Client: The target is an Asp23/Gls24 family envelope stress response protein from an unclassified Spiroplasma.

Target sequence: MYLNVKQSEKGSINIAEGVVAGILKEQINRFILKSVKDFDIRVFISSDRSIYITINMFLSKTEDAITLSESAIIASVNKSVKTLTNLTPKNVAFAYIKK

Starting nanobody, numbered sequentially: QVQLQESGGGLVQPGGSLRLSCTASESIRNIVVMGWYRQISGKERELVARIFIRSGATDYSDSVKGRFTITRDNTKNTVYLQMNSLKRGDTAVYYCNAIVLRDGDLEQIWGQGTQVTVSS

The predicted pose of the binder on its target:
């Protein structure tokens, strides 16, 4: 889901959010275990260029523990966003959603 | 050995045009972004323009919008920077940059740089 940030002189902020999200999805796929059926990444870039990232994990079932390392994923996302934008996200949040 | 091959720099008068090119070696796989940064003497390296390979989306610094255009040759690992209406403030070393996805990590690759001088 994309947020319509106010129209910049470029008019491209929404497109940039989707492009960054696509690269991050491809990149973090290596951390995703079989217990996670699907995941989604939302990237929001505010008008002051602050970056907010939400990672939604869709679970098919739980074995009492999620074996994902949030810290490893956060480190990888921070590094990648820094590479793509020269900025570090203000926040990387996880949501776990059971079907 | 050479991962990014740059060409097209030189001396030009104010108001003139130049076209830079950058070709990535065929040995470089999974390029996700290509573009140009520049270093104006006494300043830090700054983004000029880049193109996201899969989407075709472009990103330009405010200082070059409307004057510079980045394009890509779909048949080669090549990007071009068309620089029009050049100003003395555009004088810099221009560096090709590629961002590649390698083993789940994004890595940057830099060219050697090419001098662009805008002077009468």
């Amino acid at each position: 889901m994309y947020l319509n940030v106010k129209q910049s002189e470029k008019g491209s902020i929404n497109i940039a959010e989707g492009v960054v999200a696509g690269i991050l999805k491809e990149q973090i796929n290596r951390f995703i275990l079989k217990s996670v059926k699907d995941f989604d990444i939302r990237v929001f870039i505010s008008s002051d260029r602050s970056i907010y990232i939400t990672i939604n994990m869709f679970l098919s079932k739980t074995e009492d523990a999620i074996t994902l390392s949030e810290s490893a994923i956060i480190a990888s996302v921070n590094k990648s966003v820094k590479t793509l934008t020269n900025l570090t996200p203000k926040n990387v949040a996880f949501a776990y959603i059971k079907k | 050995q050479v991962q990014l091959q740059e060409s097209g720099g030189g001396l030009v008068q104010p108001g003139g045009s130049l076209r830079l090119s950058c070709t990535a070696s065929e040995s470089i796989r999974n390029i996700v972004v290509m573009g140009w940064y520049r270093q104006i003497s006494g300043k830090e390296r700054e983004l000029v323009a880049r193109i996201f390979i899969r989407s075709g989306a472009t990103d330009y610094s405010d200082s070059v919008k409307g004057r510079f255009t980045i394009t890509r040759d779909n048949t080669k690992n090549t990007v071009y920077l068309q620089m029009n209406s050049l100003k003395r403030g555009d004088t810099a070393v221009y560096y090709c940059n590629a961002i590649v996805l390698r083993d789940g990590d994004l890595e940057q690759i830099w060219g050697q740089g090419t001098q662009v001088t805008v002077s009468s």

Consultant: None of these binders has been made or assayed, so every structure and outcome is a prediction.

Client: What happens with F52->N and I99->V? The binder's F52, in CDR2, rests against target V19 and I23, and I99, in CDR3, against target T83.

Consultant: This design is predicted to bind worse than the start, our initial template. It has no reliable pose. Both mutations remove hydrophobic surface, a plausible cause, though their effects cannot be separated.

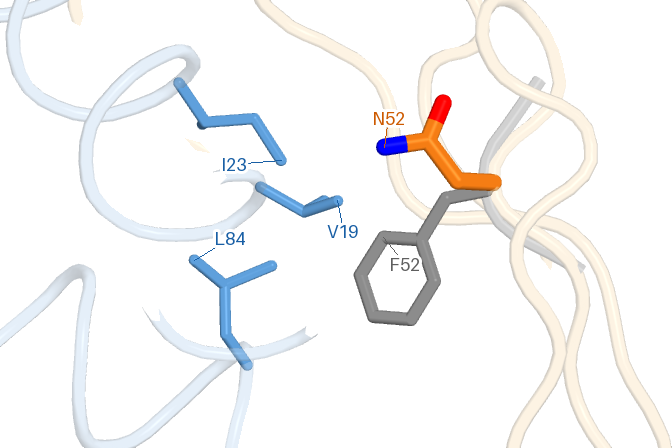
F52->N laid onto the earlier pose near V19, I23 and L84, with old side chains gray, new ones orange and target residues blue. Throughout, dashed lines are the polar contacts of just the one model drawn; a bond that most other predictions lack is treated as absent in the text.

Client: How about N30->S in CDR1 with D103->E in CDR3? The binder's N30 has no lasting contact, while D103's backbone hydrogen-bonds to target R30.

Consultant: The pair scores level with the template, which stays. S30 also lacks a partner, and E103 keeps the bond, probably because a backbone contact depends little on side-chain length.

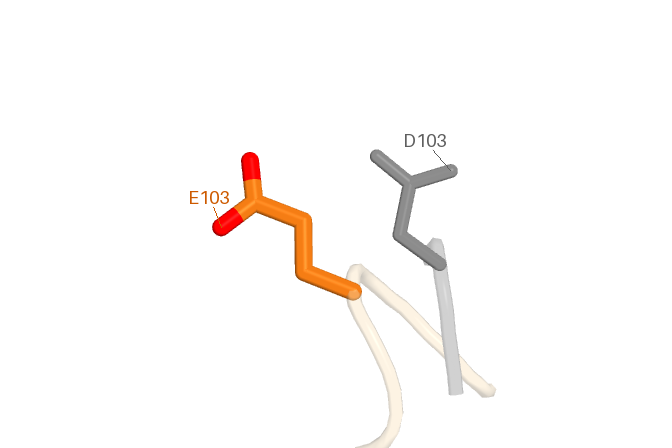
D103->E, with no target residue close enough to draw.

Client: And E107->Q, at a CDR3 position without steady target contact?

Consultant: Predicted binding is essentially unchanged, so E107 remains. The pose shifts, but Q107 finds no partner either, suggesting this charge matters little.

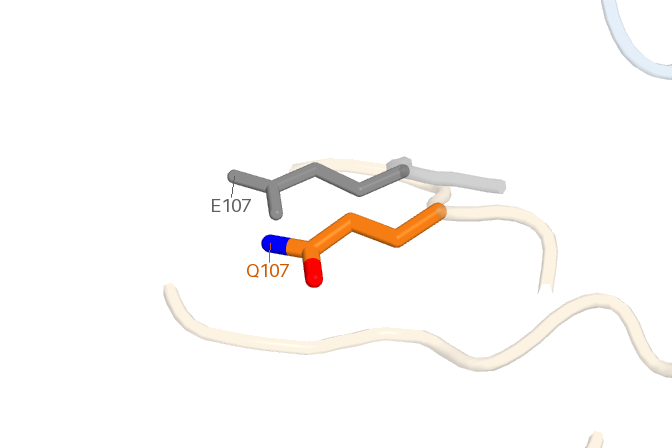
E107->Q, with no target residue within drawing range.

Client: V33 in CDR1 only grazes target L84. What does V33->Y do?

Consultant: It is predicted to destabilize the complex severely. No dependable pose emerges, so I can only infer that the large ring does not fit.

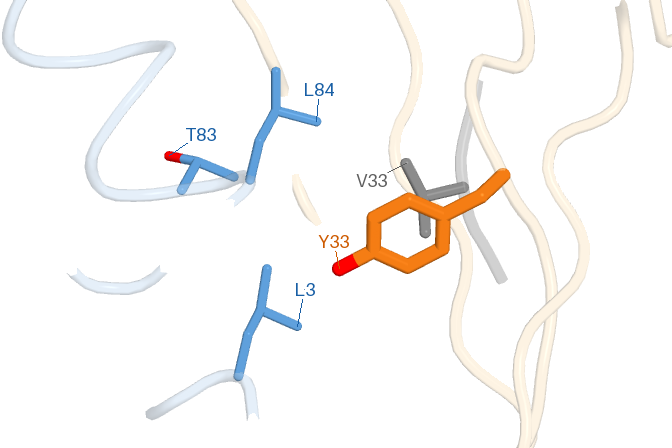
V33->Y near target L3, T83 and L84.

Client: What about I99->K, at the contact with target T83?

Consultant: The design scores below the template, and its placement is uncertain. Lysine may put a charge where compact, nonpolar packing is needed.

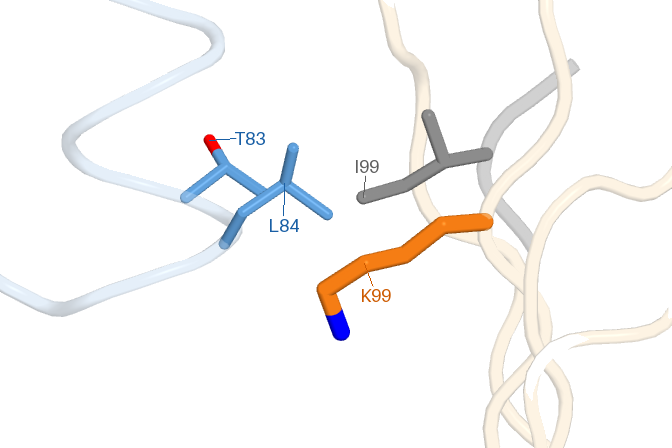
I99->K beside target T83 and L84.

Client: Suppose I99->P comes with D105->H. In CDR3, I99 meets target T83 and D105 forms a salt bridge with target R30.

Consultant: Together they are expected to reduce affinity sharply. With no trustworthy pose, either could be responsible: proline may distort the loop, and histidine gives up the negative charge.

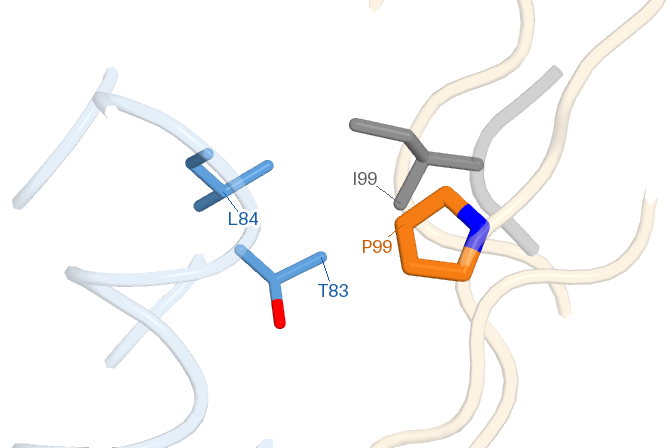
I99->P beside target T83 and L84.

Client: R54 in CDR2 has a salt bridge to target E26. How does R54->N fare?

Consultant: It scores about the same, and the template is kept. The pose moves and N54 holds no steady contact, so that bridge appears dispensable.

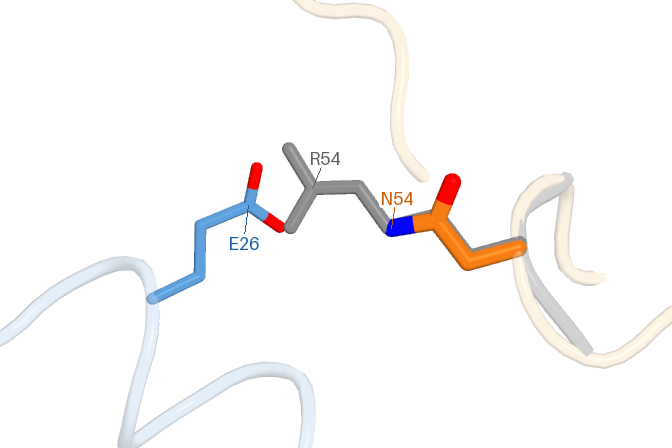
R54->N near target E26, with the old binder laid onto the new pose.

Client: Take S55->T in CDR2 with L101->Y, G104->S and L106->S in CDR3. On the target, S55 brushes V19, L101 lies against E26 and Q27, G104's backbone bonds to Q27, and L106 nestles among I23, S80, T83 and L84.

Consultant: This design is predicted to bind far worse. It lacks a credible pose. I suspect the loss of leucine's broad packing at 106, but nothing isolates that mutation.

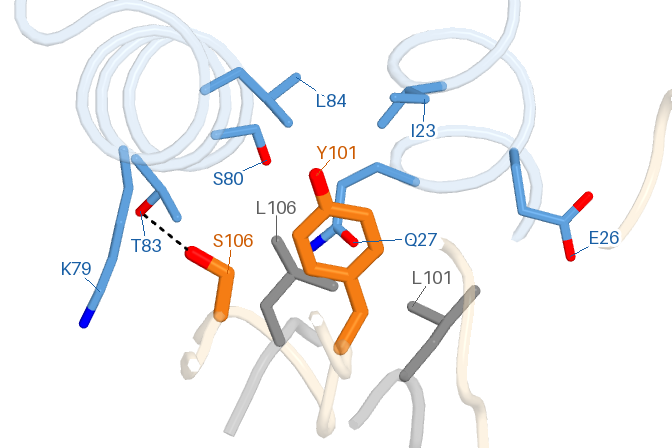
L106->S and L101->Y near target I23, E26, Q27, S80, T83 and L84.

Client: What about S55->A, at that light contact with target V19?

Consultant: Expected affinity hardly moves, so S55 stays. In a shifted pose, A55 settles against V19, but one methyl group probably buries too little to matter.

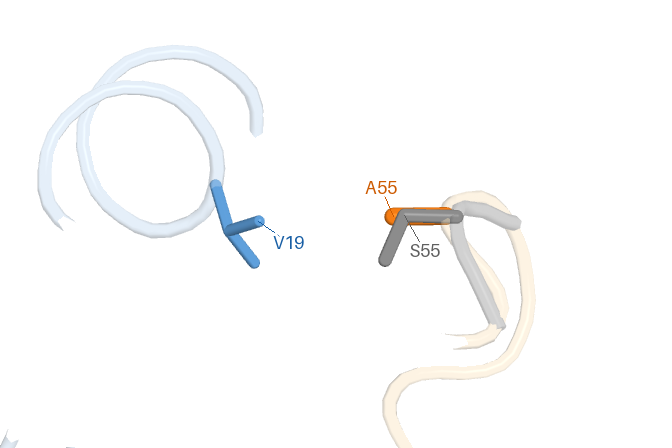
S55->A beside target V19.

Client: And L101->N, replacing the leucine against target E26 and Q27?

Consultant: It is predicted to bind better and becomes the template. The pose adjusts, and N101 hydrogen-bonds to Q27. An amide likely suits this polar patch better than leucine, which cannot form side-chain hydrogen bonds.

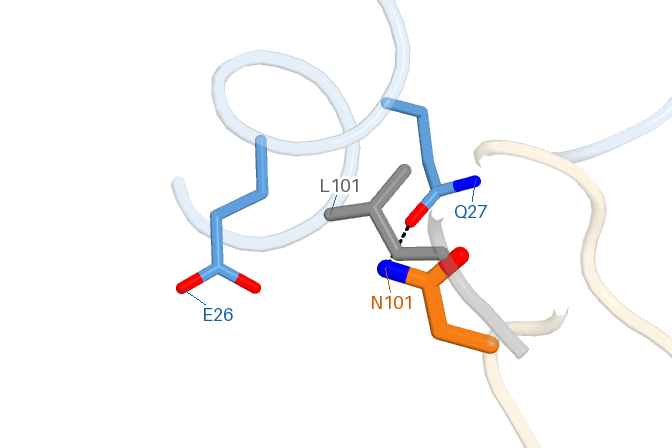
L101->N beside target E26 and Q27.

Client: Consider R50->K and R54->N in CDR2. R50 hydrogen-bonds to the backbone of target L84, and R54 pairs with target E26.

Consultant: The combination scores below the new template. The pose shifts, with K50 keeping the L84 bond and N54 losing the bridge. R54->N was neutral on the earlier template, which casts suspicion on lysine, but the contacts do not explain the drop.

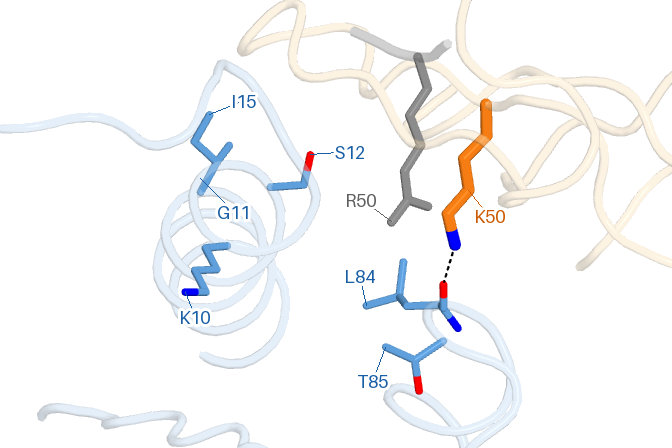
R50->K near target S12, I15, L84 and T85.

Client: Q108 in CDR3 leans on target T83. What comes of Q108->M?

Consultant: Predicted stability is about equal, and the template stands. M108 touches T83 too, in a shifted pose, so either long, flexible side chain seems adequate.

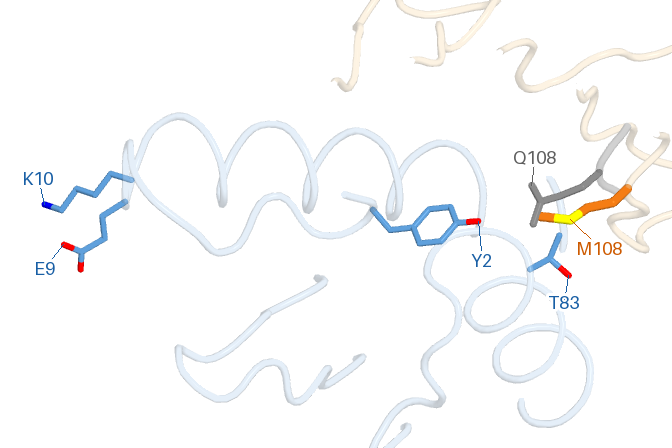
Q108->M near target Y2, E9, K10 and T83.

Client: How do D59->S and D105->W do? D59 in CDR2 has no regular partner, and D105 bridges to target R30.

Consultant: They are expected to reduce affinity. The binder shifts: S59 bonds to the backbone of target N14, D62 bonds to target S12, and W105 lies against target S76 and K79. These gains may not repay the lost salt bridge.

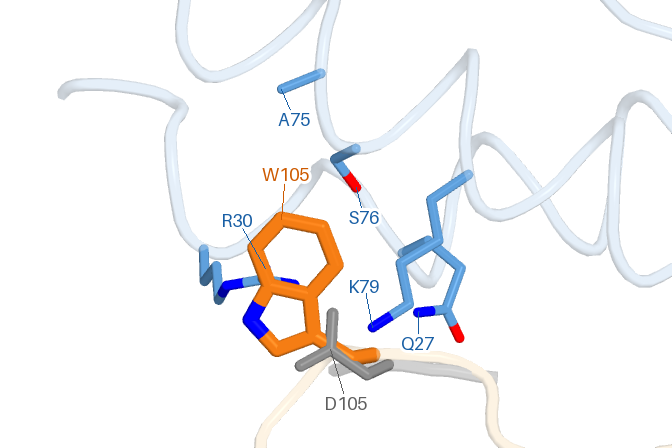
D105->W near target Q27, R30, S76 and K79.

Client: What of R50->Y, N101->L, G104->I and L106->T? On the target, R50 bonds to L84's backbone, N101 and G104's backbone bond to Q27, and L106 now contacts Q27, S80, T83 and L84.

Consultant: The set is predicted to destabilize the complex. In a different pose, Y50 meets target V19 and L101 meets Q27. I104 touches target F31 and bonds through its backbone to Q27 and S76, while T106 only skims its neighbors. Losing the bonds at 50 and 101 and the snug leucine at 106 could each contribute.

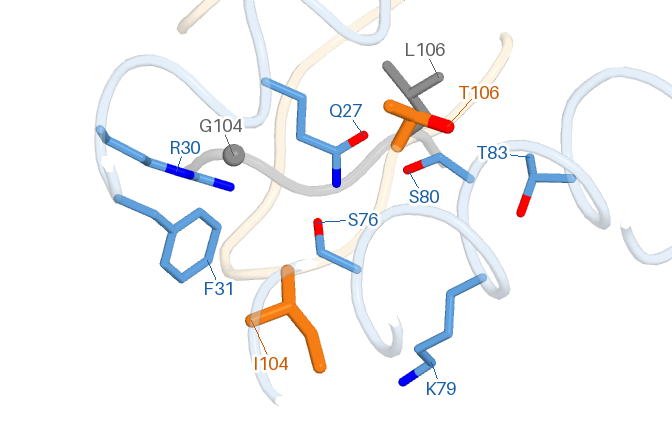
L106->T and G104->I near target Q27, F31, S76, S80 and T83.

Client: And G104->Y with D105->E? G104 has its backbone bond to target Q27, and D105 its bridge to target R30.

Consultant: These are expected to enhance affinity, and both enter the template. Y104 keeps the bond and lays its side chain against Q27 and R30, while E105 bridges both R30 and target K79. The pose shifts and the binder's D103 loses its bond to R30. Added packing and glutamate's longer reach probably outweigh that, though I cannot divide the credit.

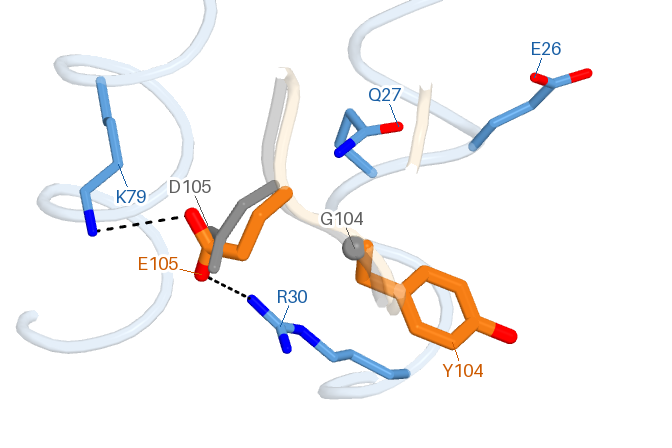
G104->Y and D105->E near target E26, Q27, R30 and K79.

Client: What about D103->W with L106->S? D103 now only grazes target R30, and L106 sits among target Q27, S80, T83 and L84.

Consultant: The design scores far below the template. Its binding mode is unresolved. Every design that shrinks L106 fares worse, suggesting an anchor, although each carries other mutations, here a bulky tryptophan.

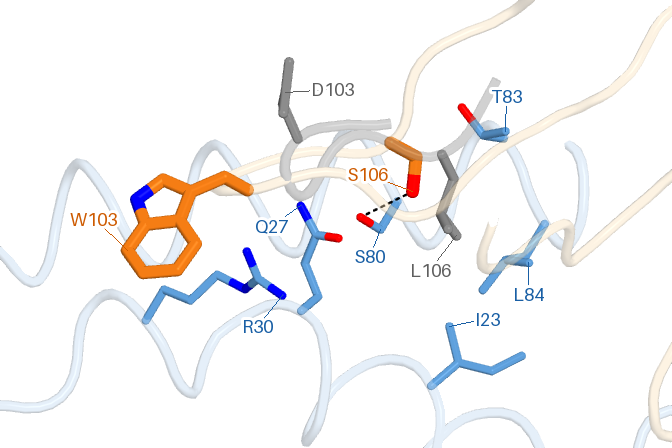
L106->S and D103->W near target Q27, R30, S80, T83 and L84.

Client: How about V33->T, S55->V, A57->Y and Q108->M? V33 lightly touches target L84, S55 and A57 in CDR2 skim target V19, and Q108 rests on target T83.

Consultant: This design is predicted to bind better, and all four mutations are kept. With a shift in pose, V55 presses against V19, and Y57 covers target I15, A16 and V19. T33 has no steady contact, and M108 stays on T83. Fuller coverage of the hydrophobic helix surface is a likely reason, but no single mutation can be credited.

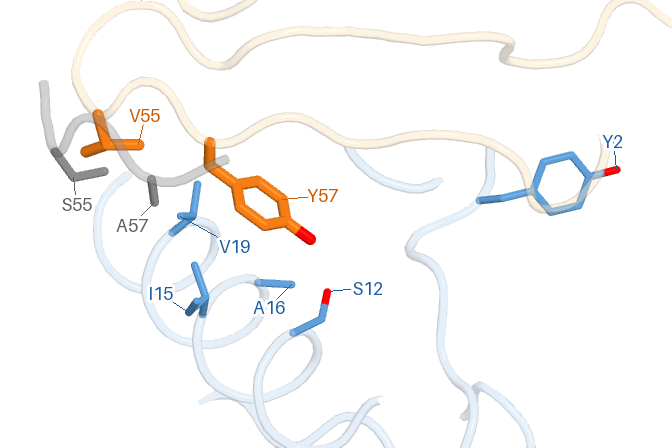
A57->Y and S55->V near target I15, A16 and V19.

Client: Which design is best overall?

Consultant: That last one, carrying V33->T, S55->V, A57->Y, L101->N, G104->Y, D105->E and Q108->M. It scores far above the start, though its modelled interface is only moderately confident.

Final sequence: QVQLQESGGGLVQPGGSLRLSCTASESIRNIVTMGWYRQISGKERELVARIFIRVGYTDYSDSVKGRFTITRDNTKNTVYLQMNSLKRGDTAVYYCNAIVNRDYELEMIWGQGTQVTVSS

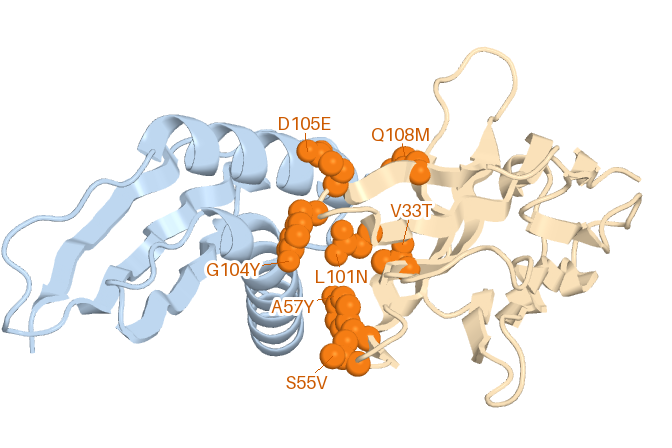
The whole final complex, with the target pale blue, the binder pale orange and side chains that differ from the start as orange spheres.

Client: So what does this target want from a binder?

Consultant: The predictions favor nonpolar side chains on two helical patches. Target I15, A16, V19 and I23 are covered by the binder's V32, F52, V55 and Y57. Around target T83 and L84 sit I99, L106 and M108, with R50 bonding to L84's backbone.

The polar patch favors matching chemistry: an amide at binder position 101 for target Q27, tyrosine at 104 against Q27 and R30, and an acid at 105 long enough to reach R30 and K79. Framework D62 and K65 add salt bridges to target K6 and E9, though no design probes them. Binder positions 30, 54 and 107 appear tolerant.

The predictions argue against tyrosine at 33 and lysine at 99. Less directly, since those mutations come in groups, they disfavor shrinking F52 or L106, replacing R50 and removing the negative charge at 105.